# Minibinder mutants against a Sulfolobus DUF3211 protein

The target was a DUF3211 domain-containing protein from an unclassified Sulfolobus.

Target sequence: MRNRETEYQLFEVINVKPLIVKFSVKDENITLMFYLIPNLVRIEKDQVVSVVSSAIFSVFSDKPRFDDMCDPRKFINKTPIIPEITTIDEGGTEIRVNDKKIIKIKAKITNINVYSDLRDNLGNPCVNVSWIQSINVE

Starting binder: MRPRPLALEIVSLRYDPDTGDVTVKLRATYVDPDGEERTRTALATVRPGDSDDDSVQFHFYLDD

In silico complex, binder last:
């Protein structure tokens, strides 16, 4: 327990800029805004920096409509639409570790599965987002 | 007549030092059923995940 606590570094979030992508499904234009949120920062034995992060994203449709409610359990039995993605802004999150080191983390979306027959309570489609993180020190 | 979201932005982050959980304060801008543009504050909590694939789709809600 105590060893794991001493592995985590103090840090301060300086800036959170959203990754913004756009895509279309059957003439419906969708904007996705993706916020990368650092939870924990470690420095490994070799002084390699690692960041455990989470993401919050939202989708905005230009043609919202109501349908069956978003439920991840329904994804298994549905064929998603996989659109071509246009990146509008790469975004990124900047943190300062131990009052010294500046670290920039970025997300890159590798895939979006759109479940157009599933909608949230505002009529935006449900999506499943696959992404990877990159870390730049200094 | 339907509410339509227009924008979502991060206002602040609040860290739980014991768990690593982060409470994110969001400002949502939307059009209400009367066609008026409105702004509301919303909260979402994200937790440390096992992989870089963990993400939460934020859904707007009309009632508070």
């Amino acid at each position: 327990m105590r060893n794991r606590e001493t592995e985590y570094q103090l840090f301060e979030v300086i800036n959170v800029k959203p990754l913004i992508v756009k895509f279309s499904v059957k003439d419906e234009n969708i904007t996705l805004m993706f916020y990368l949120i650092p939870n924990l920062v470690r420095i490994e034995k070799d002084q390699v920096v690692s960041v455990v992060s989470s993401a919050i994203f939202s989708v905005f449709s230009d043609k919202p409509r109501f349908d069956d409610m978003c439920d991840p359990r329904k994804f298994i039995n549905k064929t998603p639409i996989i659109p071509e993605i246009t990146t509008i802004d790469e975004g990124g999150t900047e943190i300062r570790v131990n009052d010294k080191k500046i670290i920039k983390i970025k997300a890159k979306i590798t895939n979006i599965n759109v479940y157009s027959d599933l909608r949230d309570n505002l009529g935006n489609p449900c999506v499943n987002v696959s992404w990877i993180q990159s870390i730049n020190v200094e | 007549m339907r509410p339509r979201p227009l924008a979502l932005e991060i206002v602040s982050l609040r860290y739980d030092p014991d768990t690593g959980d982060v409470t994110v304060k969001l400002r949502a801008t939307y059009v209400d059923p009367d066609g008026e543009e409105r702004t509301r504050t919303a909260l979402a909590t994200v937790r440390p995940g096992d992989s870089d694939d963990d993400s939460v789709q934020f859904h707007f809600y009309l009632d508070d």

All structures and all effects of sequence changes were inferred from computational predictions, not measured.

1. E9Q+R47L+Q57L ranked worse than the starting binder, which remained the current lead. Binder Q57 had rested on target F57 and hydrogen-bonded to the backbone of target P125 and V127, bonds a leucine side chain cannot make. Binder R47 had bonded to target S54 through its backbone, and E9 had only grazed target Y35. The mutant could not be placed reliably, and no swap could be singled out.

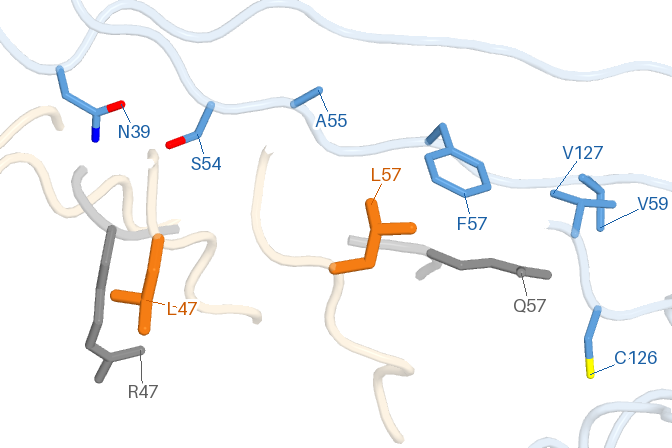
Binder swaps Q57L and R47L (old side chains gray, new orange), overlaid on the starting pose near target S54, F57 and V127 (blue). Only one of the repeated predictions is pictured each time, with dashes for its possible hydrogen bonds; the description keeps to bonds found in a majority of the models.

2. P5A+V56I+Q57K was expected to hurt and was dropped. Binder P5 had touched target F60, while V56 had paired backbone to backbone with target A55 and F57. Lysine may have been a poor substitute for the hydrogen-bonding amide of binder Q57, but the binding mode was too uncertain to tell.

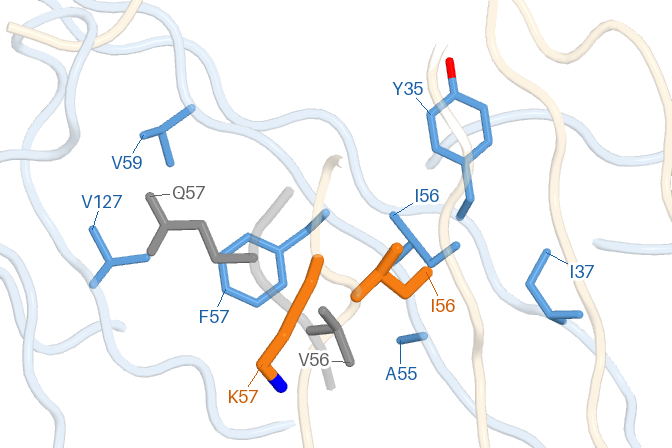
V56I and Q57K, overlaid on the starting pose near target A55, F57 and V127.

3. Y15R+D53G was predicted to be neutral and was not kept. Binder Y15 had lain against target F11 and N39 and hydrogen-bonded to the P38 backbone, whereas arginine retained only F11. Binder position 53 just brushed the target with either residue. The contacts did not explain why losing the tyrosine was tolerated.

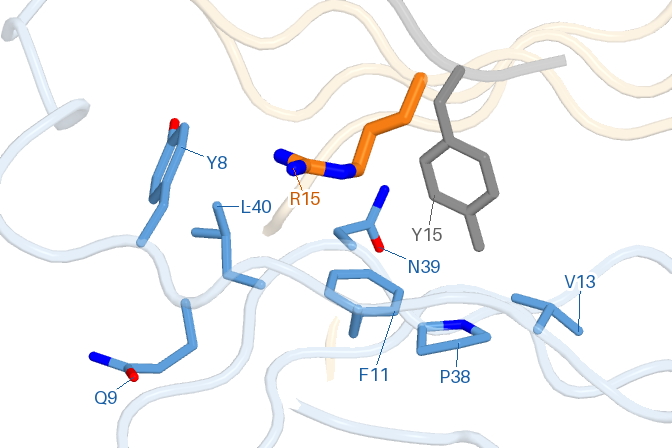
Y15R beside target F11, P38 and N39.

4. Y15G+V24G was a poorer predicted binder, with no dependable placement. It removed both the binder's Y15 ring and the valine that had met target I37 and I56. Glycines in two strands probably cost hydrophobic contact and may have loosened the fold.

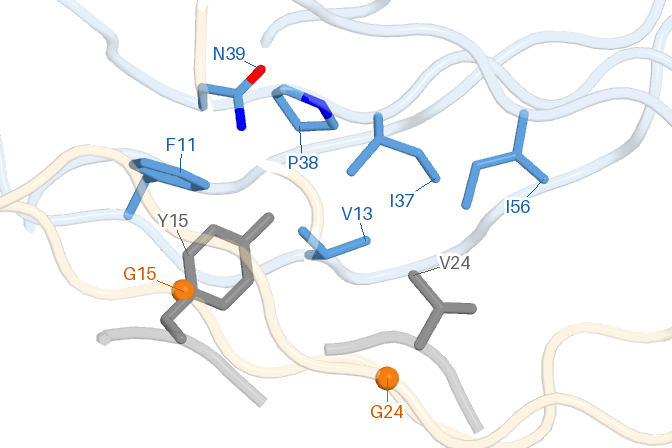
Y15G and V24G with target F11, I37 and I56.

5. P5A sent computed binding sharply up and became the current lead. Alanine still touched target F60, and the contact changes lay elsewhere. Binder L8 reached target S58, and binder F60 gained a backbone bond to target D120 and backbone pairing with N121. Binder V24 lost target I37, and H59 lost its hydrogen bond to target D120. Removing a rigid proline from the first strand may have let that strand and the C-terminal loop settle better.

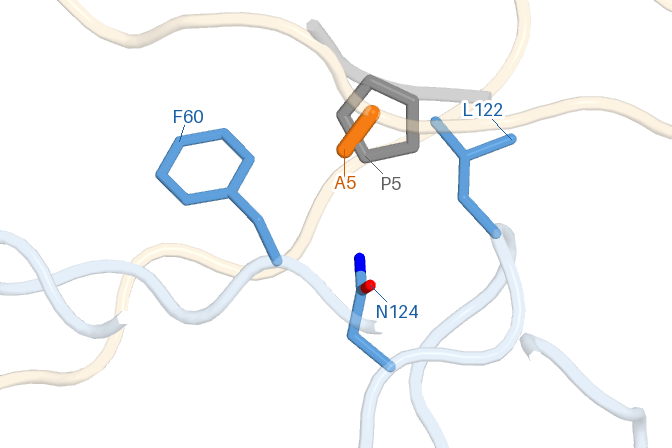
P5A near target F60, L122 and N124.

6. I10V+Y15R+F58P ranked far worse, and its position on the target was unresolved. Binder F58 had paired with the backbone of target F57, and proline lacks the amide hydrogen used in such pairing. The mutant also shortened binder I10, which had touched target V16 and Y35, and replaced Y15, so several causes were plausible.

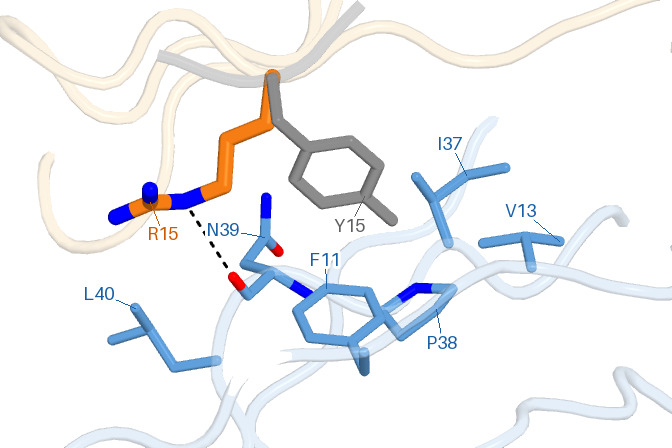
Y15R with target F11, V13 and P38.

7. H59E was predicted to be strongly deleterious. The histidine, in the binder's C-terminal loop, had sat against target C70 and D120. Glutamate kept only D120, and neighbouring binder F60 lost its backbone bond to target D120 and its pairing with N121, though a backbone bond to N121 remained. Repulsion between the two carboxylates was a likely cause.

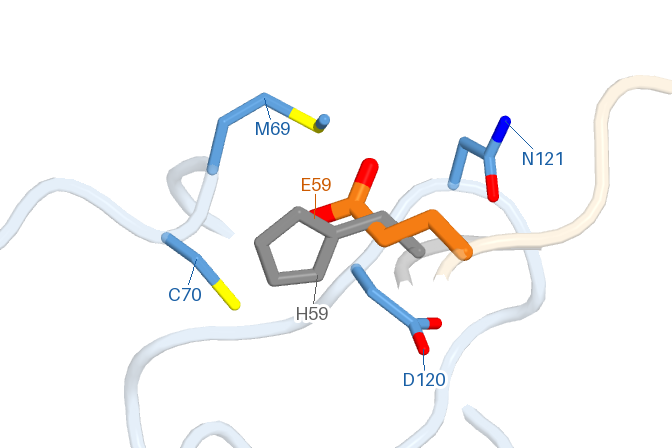
H59E near target C70, D120 and N121.

8. Y15R+P48A drove computed binding far down and gave no trustworthy complex. Binder Y15 had contacted target F11, V13, P38 and N39, and binder loop residue P48 had covered target N39 and L40. Changing both may have stripped too much packing from around target N39.

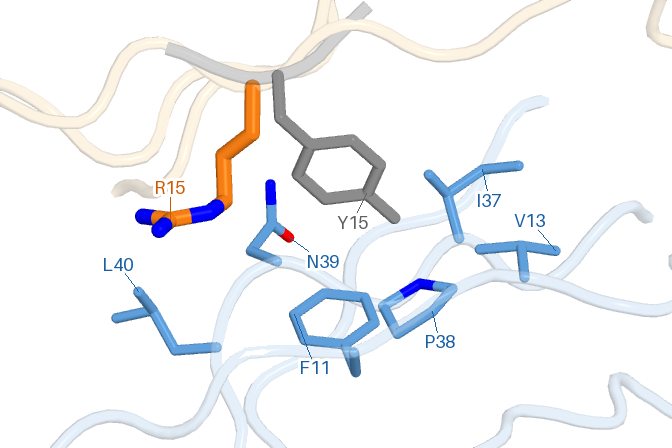
Y15R near target F11, N39 and L40.

9. S55P+Q57H ranked worse than the current lead. In the binder loop, S55 had touched only target F57, while proline also reached F34, A55 and W131. Histidine stayed against target F57 but lost the glutamine's bonds to the P125 and V127 backbone, and binder L8, H59 and F60 lost some packing. These losses apparently outweighed the new contacts.

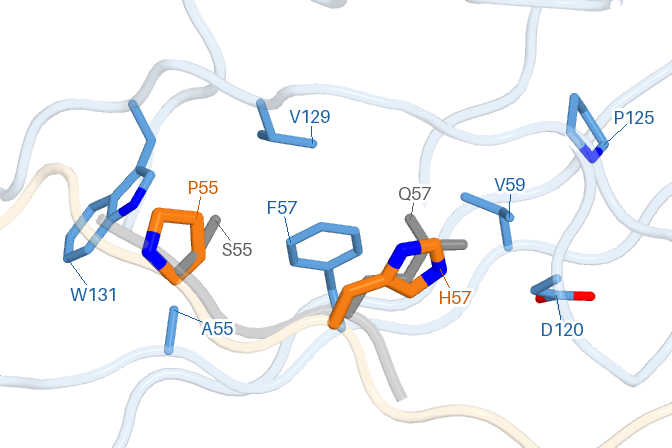
S55P and Q57H with target F57, P125 and W131.

10. R2M+S55P was expected to help, and both swaps joined P5A in the current lead. Proline again met target F34, A55, F57 and W131, this time with binder Q57 intact. Its nonpolar ring plausibly suited this aromatic patch better than a serine hydroxyl. Binder R2 had skimmed target P64 and M2 made no consistent contact here, so proline was the likelier contributor, though neither swap was tested alone.

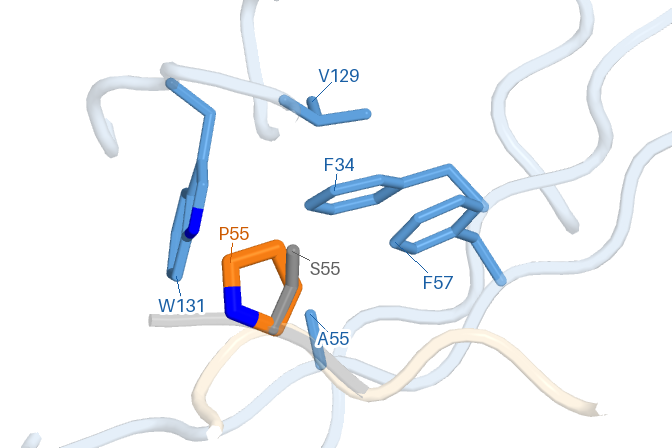
S55P among target F34, A55, F57 and W131.

11. Y15R alone gave a much poorer predicted binder. Arginine kept target F11 and bonded to the N39 backbone, but gave up packing with V13 and N39 and the bond to P38. Binder L13 also lost target I37. The flat ring seemed the better fit in this lead. The neutral result in mutant 3 may have reflected its different background or the accompanying D53G.

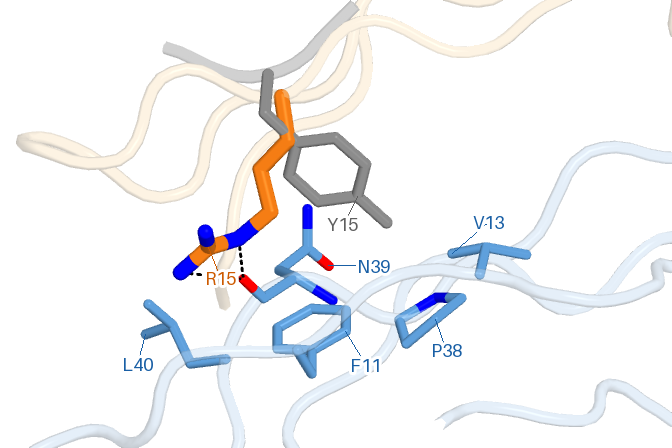
Y15R alongside target F11, V13, P38 and N39.

12. I10V was expected to hurt badly. Valine, on the binder's first strand, still touched target V16 and Y35, so local contacts did not explain the size of the drop. Elsewhere, binder Y30 lost target L122, V46 lost its backbone bond to target N39, and binder F60 lost target S58. The shorter side chain may have shifted how the whole binder sat.

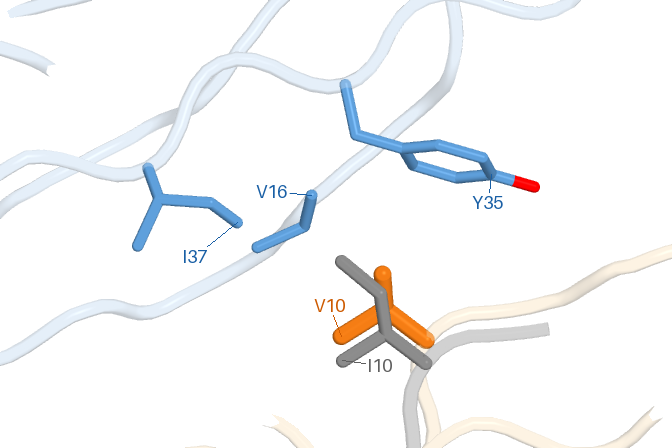
I10V near target V16, Y35 and I37.

13. I10V+Q57H+F58P ranked far worse and could not be docked with confidence. Besides shortening binder I10, already costly alone, it altered adjacent loop residues that had hydrogen-bonded to the backbone of target P125, V127 and F57. The share of each swap was unknown.

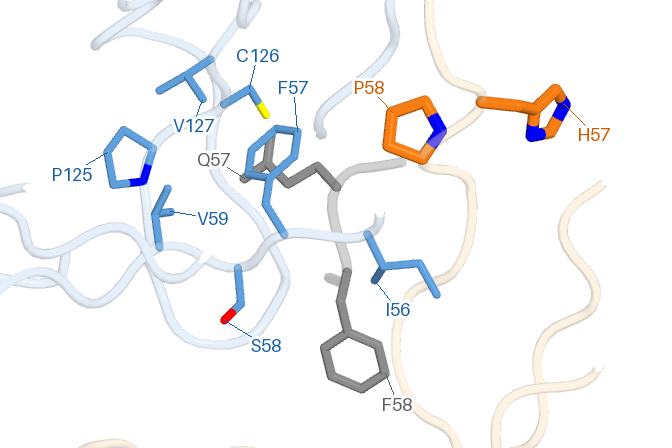
Q57H and F58P, overlaid on the lead's pose near target F57, P125 and V127.

14. With I10V+D54G+Y61E, computed binding fell steeply. Valine again retained target V16 and Y35. Binder D54 had touched target S54 and bonded to the A55 backbone, and binder Y61 had leaned on target N121, but neither replacement held a stable contact. I10V might have accounted for the fall by itself, leaving the cost of the loop swaps uncertain.

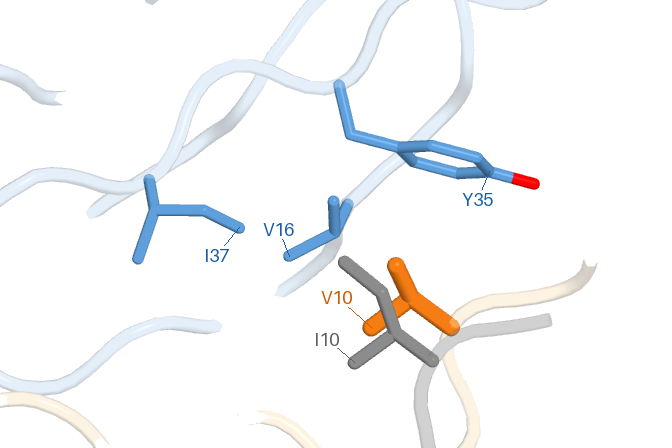
I10V with target V16, Y35 and I37.

15. A7L+V24L+F58Y was predicted to be beneficial and became the current lead. Binder A7 had scarcely reached target F60, whereas L7 lay against target M33. On the second strand, L24 spanned target I37 and I56, where valine had met only I56. Binder Y58 kept the backbone pairing with target F57 and, like V56, gained contact with target I56. Binder I10, L13 and V46 lost target V16, V13 and I56, respectively. The larger side chains probably covered this hydrophobic face better overall, but none could be credited individually.

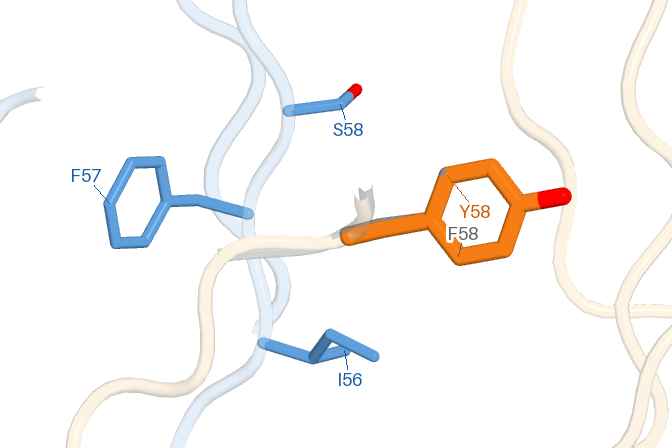
F58Y beside target I56, F57 and S58.

16. T39S+P48A+Q57H was a far poorer predicted binder, without a convincing pose. Binder T39, on the third strand, had made no lasting target contact. Suspicion therefore fell on losing P48, which had covered target N39 and L40, and on losing the hydrogen-bonding side chain of binder Q57.

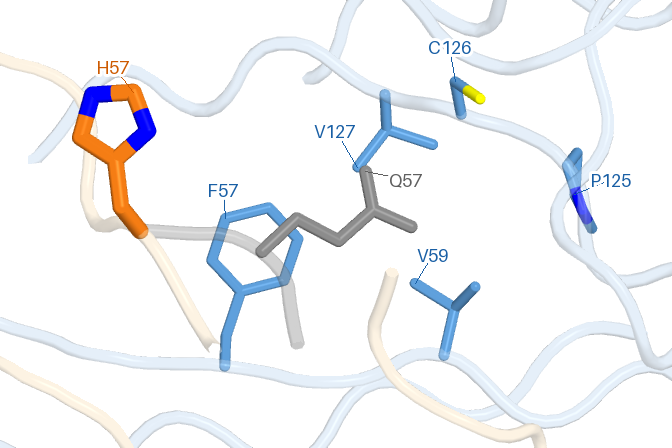
Q57H, overlaid on the lead's pose near target F57, P125 and V127.

17. Q57H alone was predicted to be strongly deleterious and likewise left the binding mode uncertain. The flexible amide of binder Q57 probably reached the backbone of target P125 and V127 in a way the histidine ring could not. This fitted the loss of those bonds in mutant 9 and the poorer ranking of every mutant that replaced Q57.

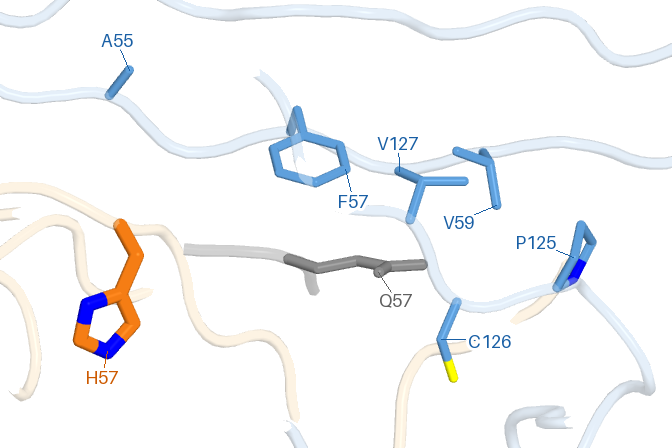
Q57H, overlaid on the lead's pose with target F57, V59, P125 and V127.

The best design overall was mutant 15, carrying R2M+P5A+A7L+V24L+S55P+F58Y. It ranked far better than the start, and its interface was predicted with confidence.

Final binder: MMPRALLLEIVSLRYDPDTGDVTLKLRATYVDPDGEERTRTALATVRPGDSDDDPVQYHFYLDD

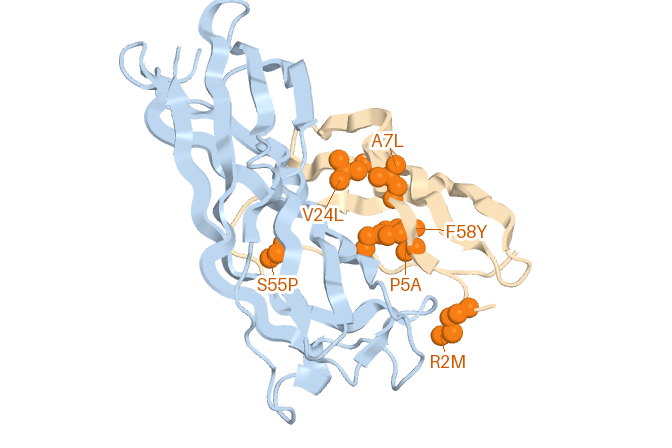
The final complex, with the target pale blue, the binder pale orange and side chains that differ from the start as orange spheres.

Against this target, the predictions favored a binder loop whose backbone at positions 56 and 58 paired with target A55 and F57, with a glutamine at 57 bonding to the backbone of target P125 and V127. Single swaps also supported alanine over proline at binder position 5, isoleucine over valine at 10, tyrosine over arginine at 15 and histidine over glutamate at 59. With support only from combined swaps, the predictions favored binder P55 against the target's F34, F57 and W131 patch, and larger hydrophobic or aromatic side chains at 7, 24 and 58 against target M33, I37 and I56.

They disfavored replacing binder Q57, shortening I10, giving up the Y15 ring in the improved leads, and placing an acid beside target D120. Binder proline at 58, alanine at 48 and glycines at 15 and 24 appeared only in poorer-ranked combinations, which made them likely, though unproven, choices to avoid.